Q: The target is the phage protein Gp19/Gp15/Gp42 from Nocardia, possibly just one domain of it.

Target sequence: MAFATVDELEAGWRPLSQAEKDRATVLLDDAAWWLKVWFKEFGDLEALAAADEELAKGLQILSRNMVRRSMTTPVDGAGQVQQSLGPMTSTIAFRNPDGNLFVYEAERDAILTLLGVNTSGAVSMTGPGL

Starting minibinder: SLYYDDVETEEDLLDWFDEYIRDLEGNEEFERLIEELKEAFFADMSIEDAKFWAMVLYRKFKQ

Predicted structure:
């Protein structure tokens, strides 16, 4: 089950041709599958989203972003981001084996926050009184 | 200062990000994540999606 629909993708982006809608349907299903894999240690992501509207919203946004990037970037576009990380702060937290679906660290950290997980090791490790 | 519902334009969004960074002055991890979000926004993220991400990230570091 996908966390976002093709209609939601269009609403946040632009009108899509039928060929683009067909492609987006497959990519949204793929994105949902990979999100469930990447976050599996926190439980059944689909069930968690069904019980938490804010988490569902975050996963919808993330799914739309992953698919939009895939549909607007050449197959090796993510390599350009990884090839040059100079003063840029963009870092990929997850990438599927085919390389076409990925999640930035900021997006991963936002989802972890919605799941109630502390992602800052320093903050999580603060001693008593700090 | 800008509230969530008052952010409607790119300029509003960037001013709002700057307000968050100033409120959490000295938090380098938050600043890095907001800079990454700016890059994602300029690449093709909507203002509404960017607002949601920033609110969630701010909550992480504010409490």

Where does the binder sit?

A: Its second and third helices lie against a mostly helical site. There the target's nonpolar Ile61, Ala106, Ala110 and Leu114 are bordered by charged Glu54, Arg64, Arg68, Glu105 and Asp109. All structures and binding effects here are computed, not measured.

Q: Round one alters the starting binder. Glu36→Pro + Phe52→Gln + Val56→Ala would impair recognition of the target. True?

A: True, predicted recognition is impaired. The binder shifts, and position 36 loses hydrogen bonds to the target's Thr91 and Ala106 backbone. Gln52 hydrogen-bonds to the target's Lys57 but abandons Ile61 and Leu114, while Ala56 leaves Ala110, Thr113 and Leu114. Any of these losses could matter.

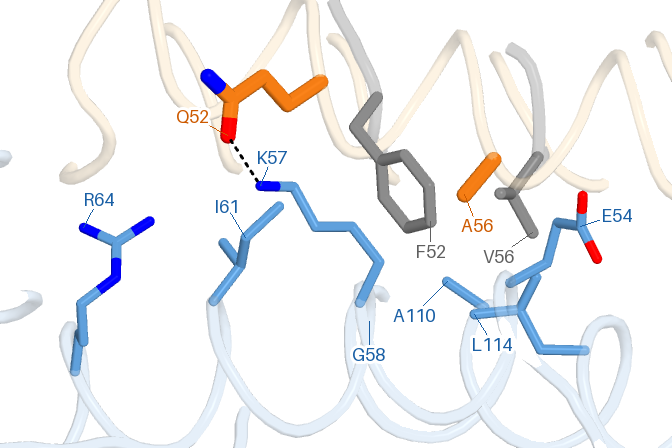
Phe52→Gln + Val56→Ala near the target's Lys57, Ile61 and Leu114, with old side chains gray, new ones orange and target residues blue. In every panel, a dashed line is a polar contact in that particular model; a bond that most other predictions lack is treated as absent in the text.

Q: Which direction does affinity move with Leu33→Trp?

A: Downward, in the prediction. Tryptophan, in the second helix, keeps leucine's contact with the target's Ala106 and reaches Met125. But the binder moves, and its Asp44 loses a salt bridge to the target's Arg68. The double ring may be awkward to accommodate.

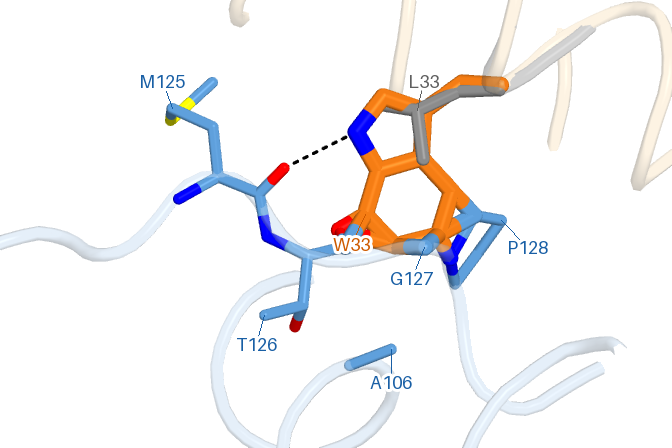
Leu33→Trp near the target's Ala106 and Met125, with the old binder overlaid on the new pose.

Q: What's Lys60→Ile likely to do to binding?

A: Likely diminish it greatly, leaving no reliably predicted complex. Lysine, in the third helix, pairs with the target's Asp109 and rests against Thr113. A branched hydrocarbon probably suits this polar spot poorly.

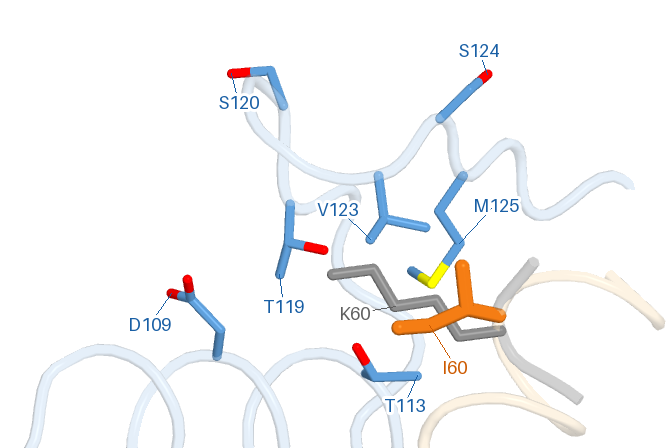
Lys60→Ile near the target's Asp109, Thr113 and Thr119.

Q: Does binding rise after Leu57→Glu?

A: No, predicted binding falls steeply, and the binder's placement becomes uncertain. Leucine lies against the target's Asp109 and Ala110, so glutamate would presumably be partly buried beside another negative charge.

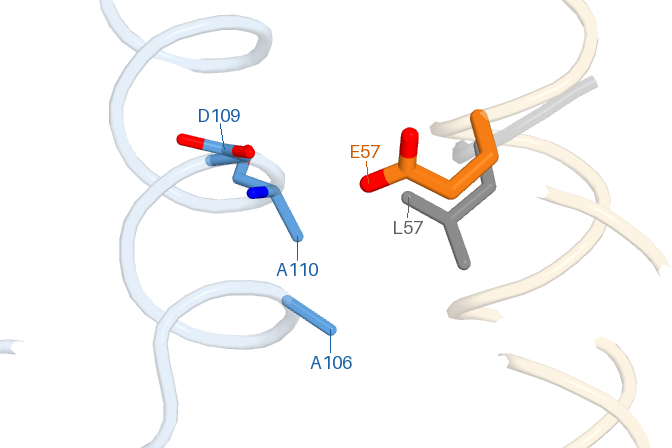
Leu57→Glu beside the target's Ala106, Asp109 and Ala110.

Q: If the best design so far acquires Trp53→Lys, which way would binding move?

A: Sharply downward, most likely, with no dependable arrangement predicted. Tryptophan sits between target helices, touching Gly58, Ile61, Leu62, Glu107, Ala110 and Ile111. Burying a charge in this largely nonpolar groove is probably costly.

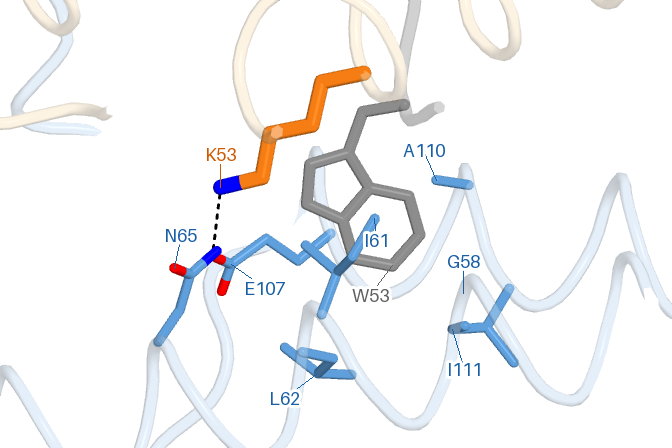
Trp53→Lys among the target's Ile61, Leu62, Ala110 and Ile111.

Q: Leu33→Lys would improve recognition. True?

A: Not true; predicted recognition worsens. The binder shifts, and lysine gives up the contact with the target's Ala106 without finding a lasting partner, despite acidic residues nearby.

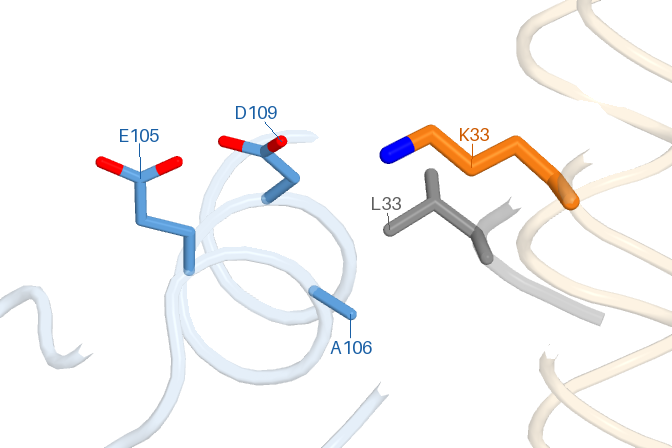
Leu33→Lys near the target's Glu105, Ala106 and Asp109.

Q: Where does affinity go with Ala40→Gly + Asp44→Asn + Lys60→Ser?

A: Down, by prediction, and the binder repositions. Asn44, in a loop, keeps a backbone hydrogen bond to the target's Arg68 but loses that salt bridge and a hydrogen bond to Trp13. Ser60 touches the target's Thr113 but cannot pair charges with Asp109. Gly40 drops a faint contact with the target's Tyr104. Their separate effects are unknown.

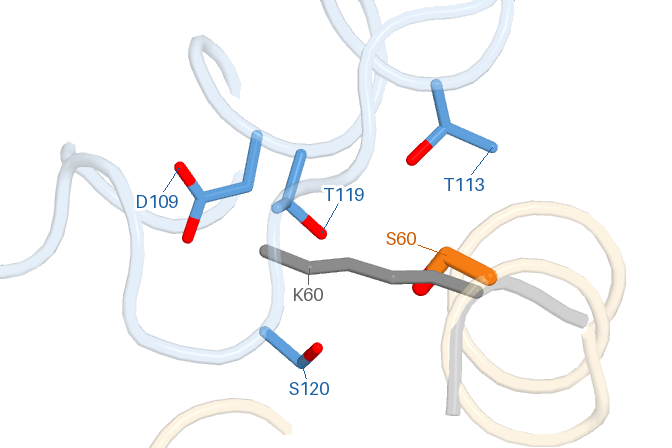
Lys60→Ser near the target's Asp109 and Thr113.

Q: What's the likely effect of Leu33→Asp?

A: It is predicted to diminish binding. Aspartate still touches the target's Ala106, but brings a negative charge close to Asp109, which suggests repulsion.

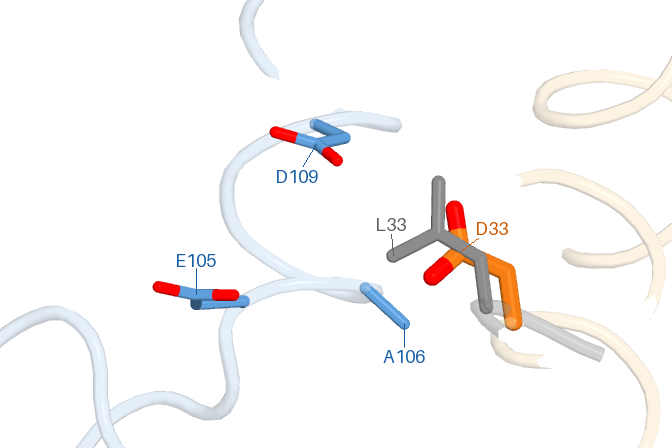
Leu33→Asp beside the target's Ala106 and Asp109.

Q: Determine whether binding rises after Leu33→Arg + Val56→Asn + Lys60→Ser.

A: No, predicted binding falls heavily, and no trustworthy complex emerges. The changes remove leucine from the target's Ala106, valine from Ala110 and Leu114, and lysine from Asp109. Losing nonpolar contact and a charge pair together may explain it.

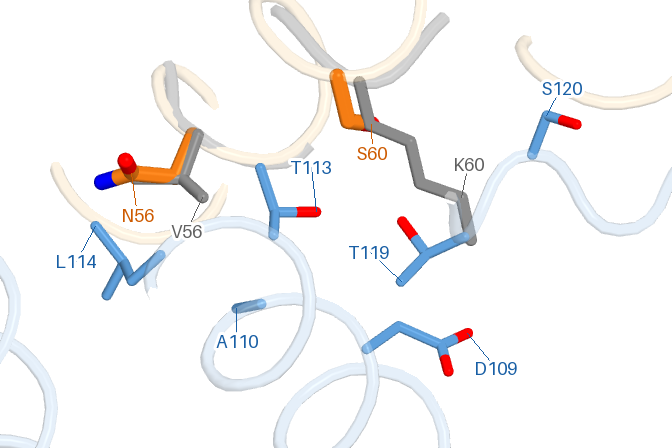
Val56→Asn + Lys60→Ser near the target's Asp109, Ala110, Thr113 and Leu114.

Q: Suppose the best design so far acquires Leu2→Ile + Leu33→Glu + Lys60→Arg. Which way does binding move?

A: Downward, as modelled. Arg60 keeps the salt bridge to the target's Asp109 and adds a hydrogen bond to Thr119, but the binder shifts and Glu33 only grazes the target's Ala106. Position 2 stays off the interface. Glu33 is a suspect, given aspartate's result, but is not isolated.

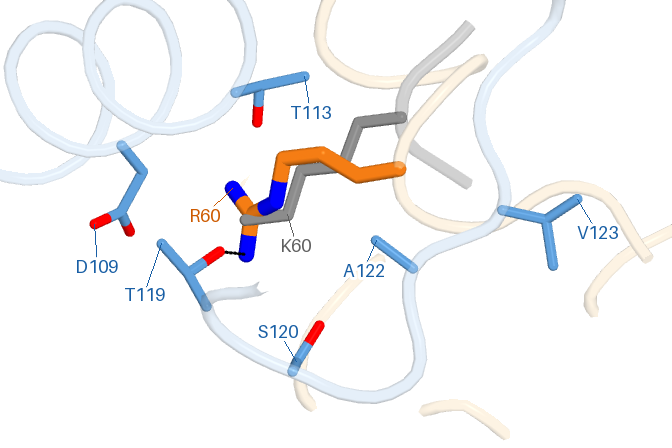
Lys60→Arg near the target's Asp109, Thr113 and Thr119.

Q: Met45→Ala would impair recognition. True?

A: True, as modelled. This loop methionine only brushes the target's Asn65, Arg68 and Glu107, and alanine brushes Gly12 and Arg68. Yet the binder's neighboring Asp44 loses its salt bridge to Arg68, so methionine may help position the loop.

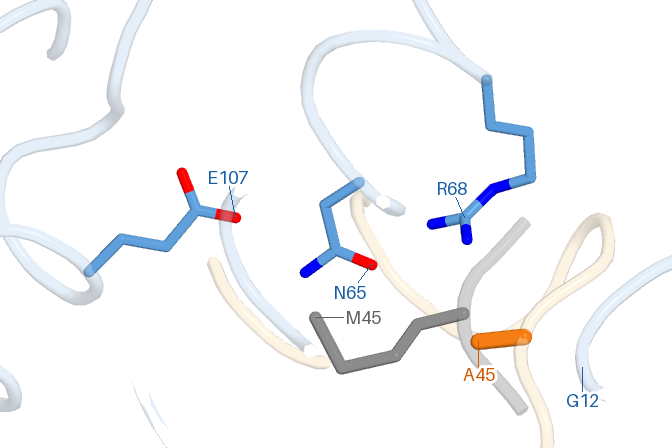
Met45→Ala near the target's Gly12, Asn65, Arg68 and Glu107.

Q: Which direction does affinity move with Trp53→Leu?

A: Strongly upward, in the prediction, making this the best design so far. Leucine retains only the target's Ile61 from tryptophan's broad footprint. Meanwhile the binder's Leu33 gains contact with the target's Glu105, and Glu36 hydrogen-bonds to that residue's backbone. A smaller side chain that, unlike lysine, stays nonpolar may let the helices seat better.

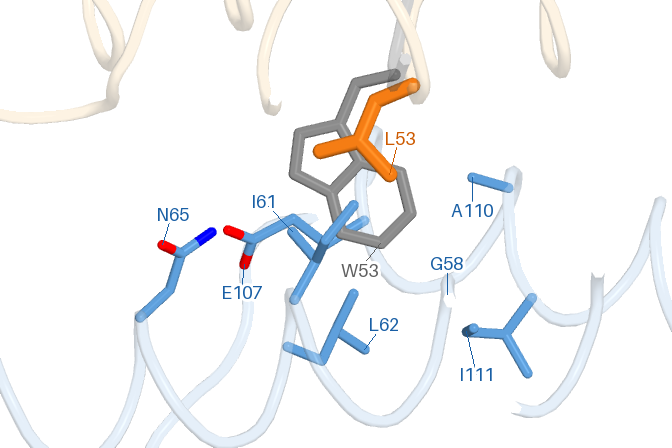
Trp53→Leu among the target's Ile61, Leu62, Glu107 and Ala110.

Q: What's Leu2→Ile + Asp15→Gln + Leu33→Tyr likely to do?

A: They are expected to enhance binding, and all three carry forward. Tyrosine trades contact with the target's Glu105 for Asp109, hydrogen-bonding to it while still covering Ala106. The binder's Ala43 newly engages the target's Arg68, and its Met45 and Asp49 engage Asn65, though Lys60 leaves Thr113. Positions 2 and 15 make no lasting target contact, so tyrosine is a plausible but unproven cause.

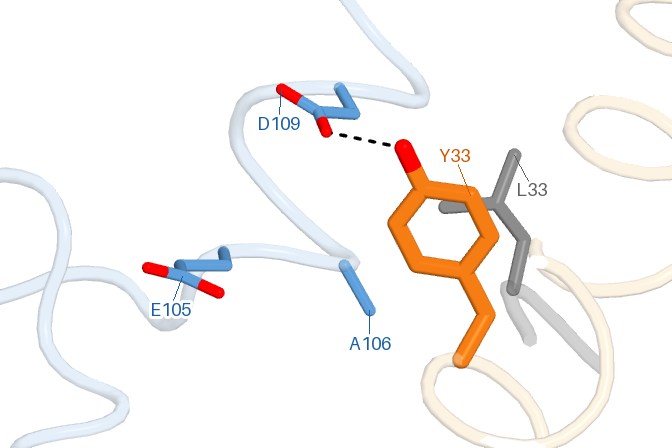
Leu33→Tyr beside the target's Glu105, Ala106 and Asp109.

Q: Does binding rise after Lys62→Phe?

A: No, predicted binding stays about flat, so lysine remains. Near the binder's end, phenylalanine reaches the target's Ser124 and Met125, where lysine has no regular partner. This peripheral contact apparently adds little.

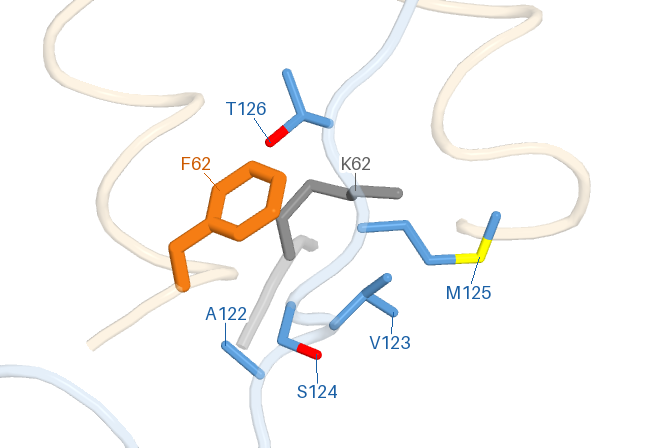
Lys62→Phe near the target's Ser124 and Met125.

Q: If the best design so far acquires Tyr20→Gln, where would binding go?

A: Upward, as computed, and the change is kept. Neither side chain at this first-helix position holds on to the target. The binder's Lys60 regains the target's Thr113 but loses its salt bridge to Asp109. The contacts don't explain the gain.

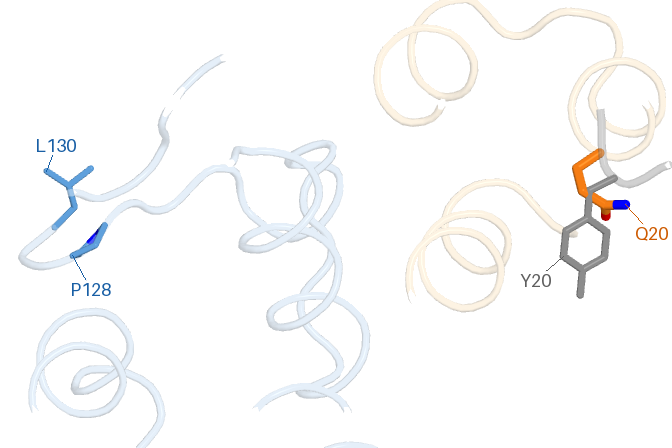
Tyr20→Gln with the target's Pro128 and Leu130.

Q: Tyr33→Leu + Val56→Ile + Lys60→Arg would improve recognition. True?

A: Not true; predicted recognition declines. Ile56 keeps valine's partners, and salt bridges form from Arg60 to the target's Asp109 and from the binder's Asp44 to Arg68. But tyrosine's hydrogen bond to Asp109 goes, as do the contacts that the binder's Ala43, Met45 and Asp49 gained alongside it. That supports a role for Tyr33 without isolating it.

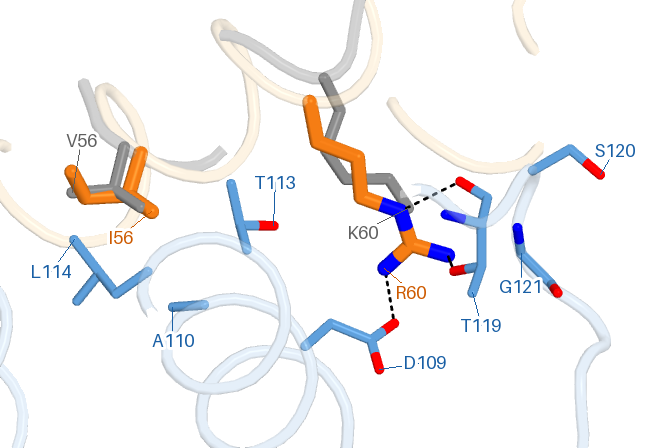
Val56→Ile + Lys60→Arg near the target's Asp109, Ala110, Thr113 and Leu114.

Q: Which way does affinity move with Ser46→Ala?

A: Essentially nowhere, by prediction, so serine stays. Either loop residue merely skims the target's Gly12, suggesting the hydroxyl contributes little.

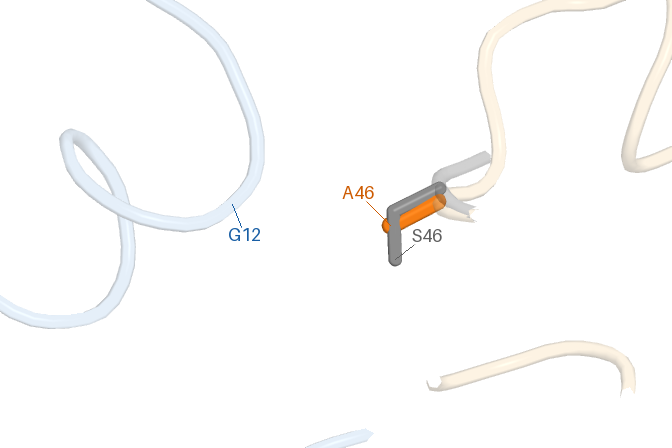
Ser46→Ala near the target's Gly12.

Q: What's Gln15→Glu + Glu35→Lys + Ala43→Glu likely to do to binding?

A: Little is predicted to change, and none is kept. Positions 15 and 35 stay off the interface. Position 43 hydrogen-bonds to the target's Arg68 through its backbone, which glutamate does as well as alanine.

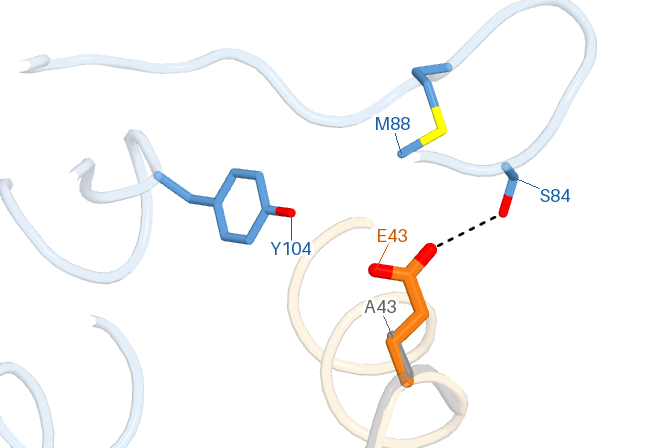
Ala43→Glu near the target's Ser84, Met88 and Tyr104.

Q: Determine whether binding rises after Glu36→Gln + Met45→Leu + Phe52→His.

A: No, predicted binding falls. Gln36 removes a like-charge encounter with the target's Glu105 and hydrogen-bonds to it, but loses the bonds to the Thr91 and Ala106 backbone. Leu45 still touches the target's Asn65, while His52 keeps Lys57 and Ile61 but loses Glu54. The binder shifts, and despite new contacts with the target's Tyr104 and a salt bridge to Arg68, its Tyr33 loses the hydrogen bond to Asp109. No single change can be blamed.

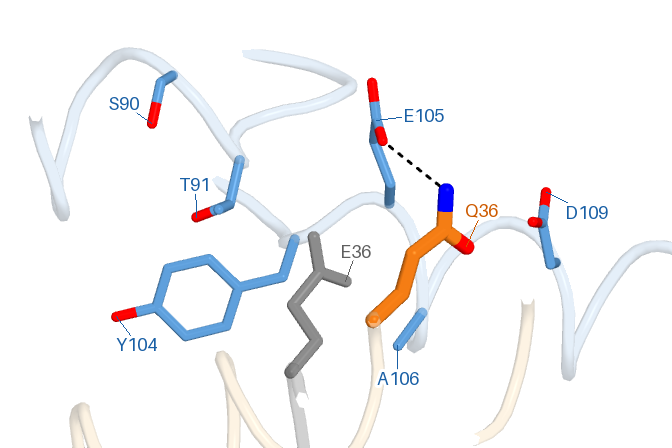
Glu36→Gln near the target's Thr91, Glu105 and Ala106.

Q: Which design is best overall?

A: The one carrying Leu2→Ile + Asp15→Gln + Tyr20→Gln + Leu33→Tyr + Trp53→Leu. Its interface is confidently modelled, and its predicted binding is far better than at the start.

Final sequence: SIYYDDVETEEDLLQWFDEQIRDLEGNEEFERYIEELKEAFFADMSIEDAKFLAMVLYRKFKQ

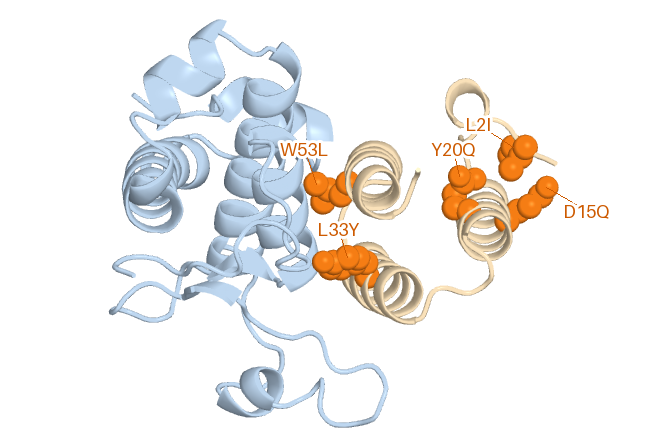
The final complex, with the target pale blue, the binder pale orange and side chains that differ from the start as orange spheres.

Q: What does this target want from a binder?

A: The predictions favor a nonpolar face on the third helix. The binder's Phe52 and Leu53 meet the target's Ile61, while its Val56 and Leu57 cover Ala110. The clearest preference is at position 53, where leucine far outperforms tryptophan despite touching less.

Around that face, they favor the binder's Tyr33 covering the target's Ala106 and hydrogen-bonding to Asp109, and its Glu36 bonding to target backbone, though neither is tested alone. Position 60 seems to want a long polar side chain such as lysine, even without a salt bridge. The binder's Asp44 and Met45 sit by the target's Arg68 and Asn65, and its Arg32, Asp49 and Arg59 pair with the target's Glu105, Arg64 and Glu54, respectively. Away from the interface, glutamine is favored over tyrosine at binder position 20, for unclear reasons.

The predictions argue against lysine at binder position 53, glutamate at 57, isoleucine at 60, alanine at 45, and tryptophan or a charged side chain at 33.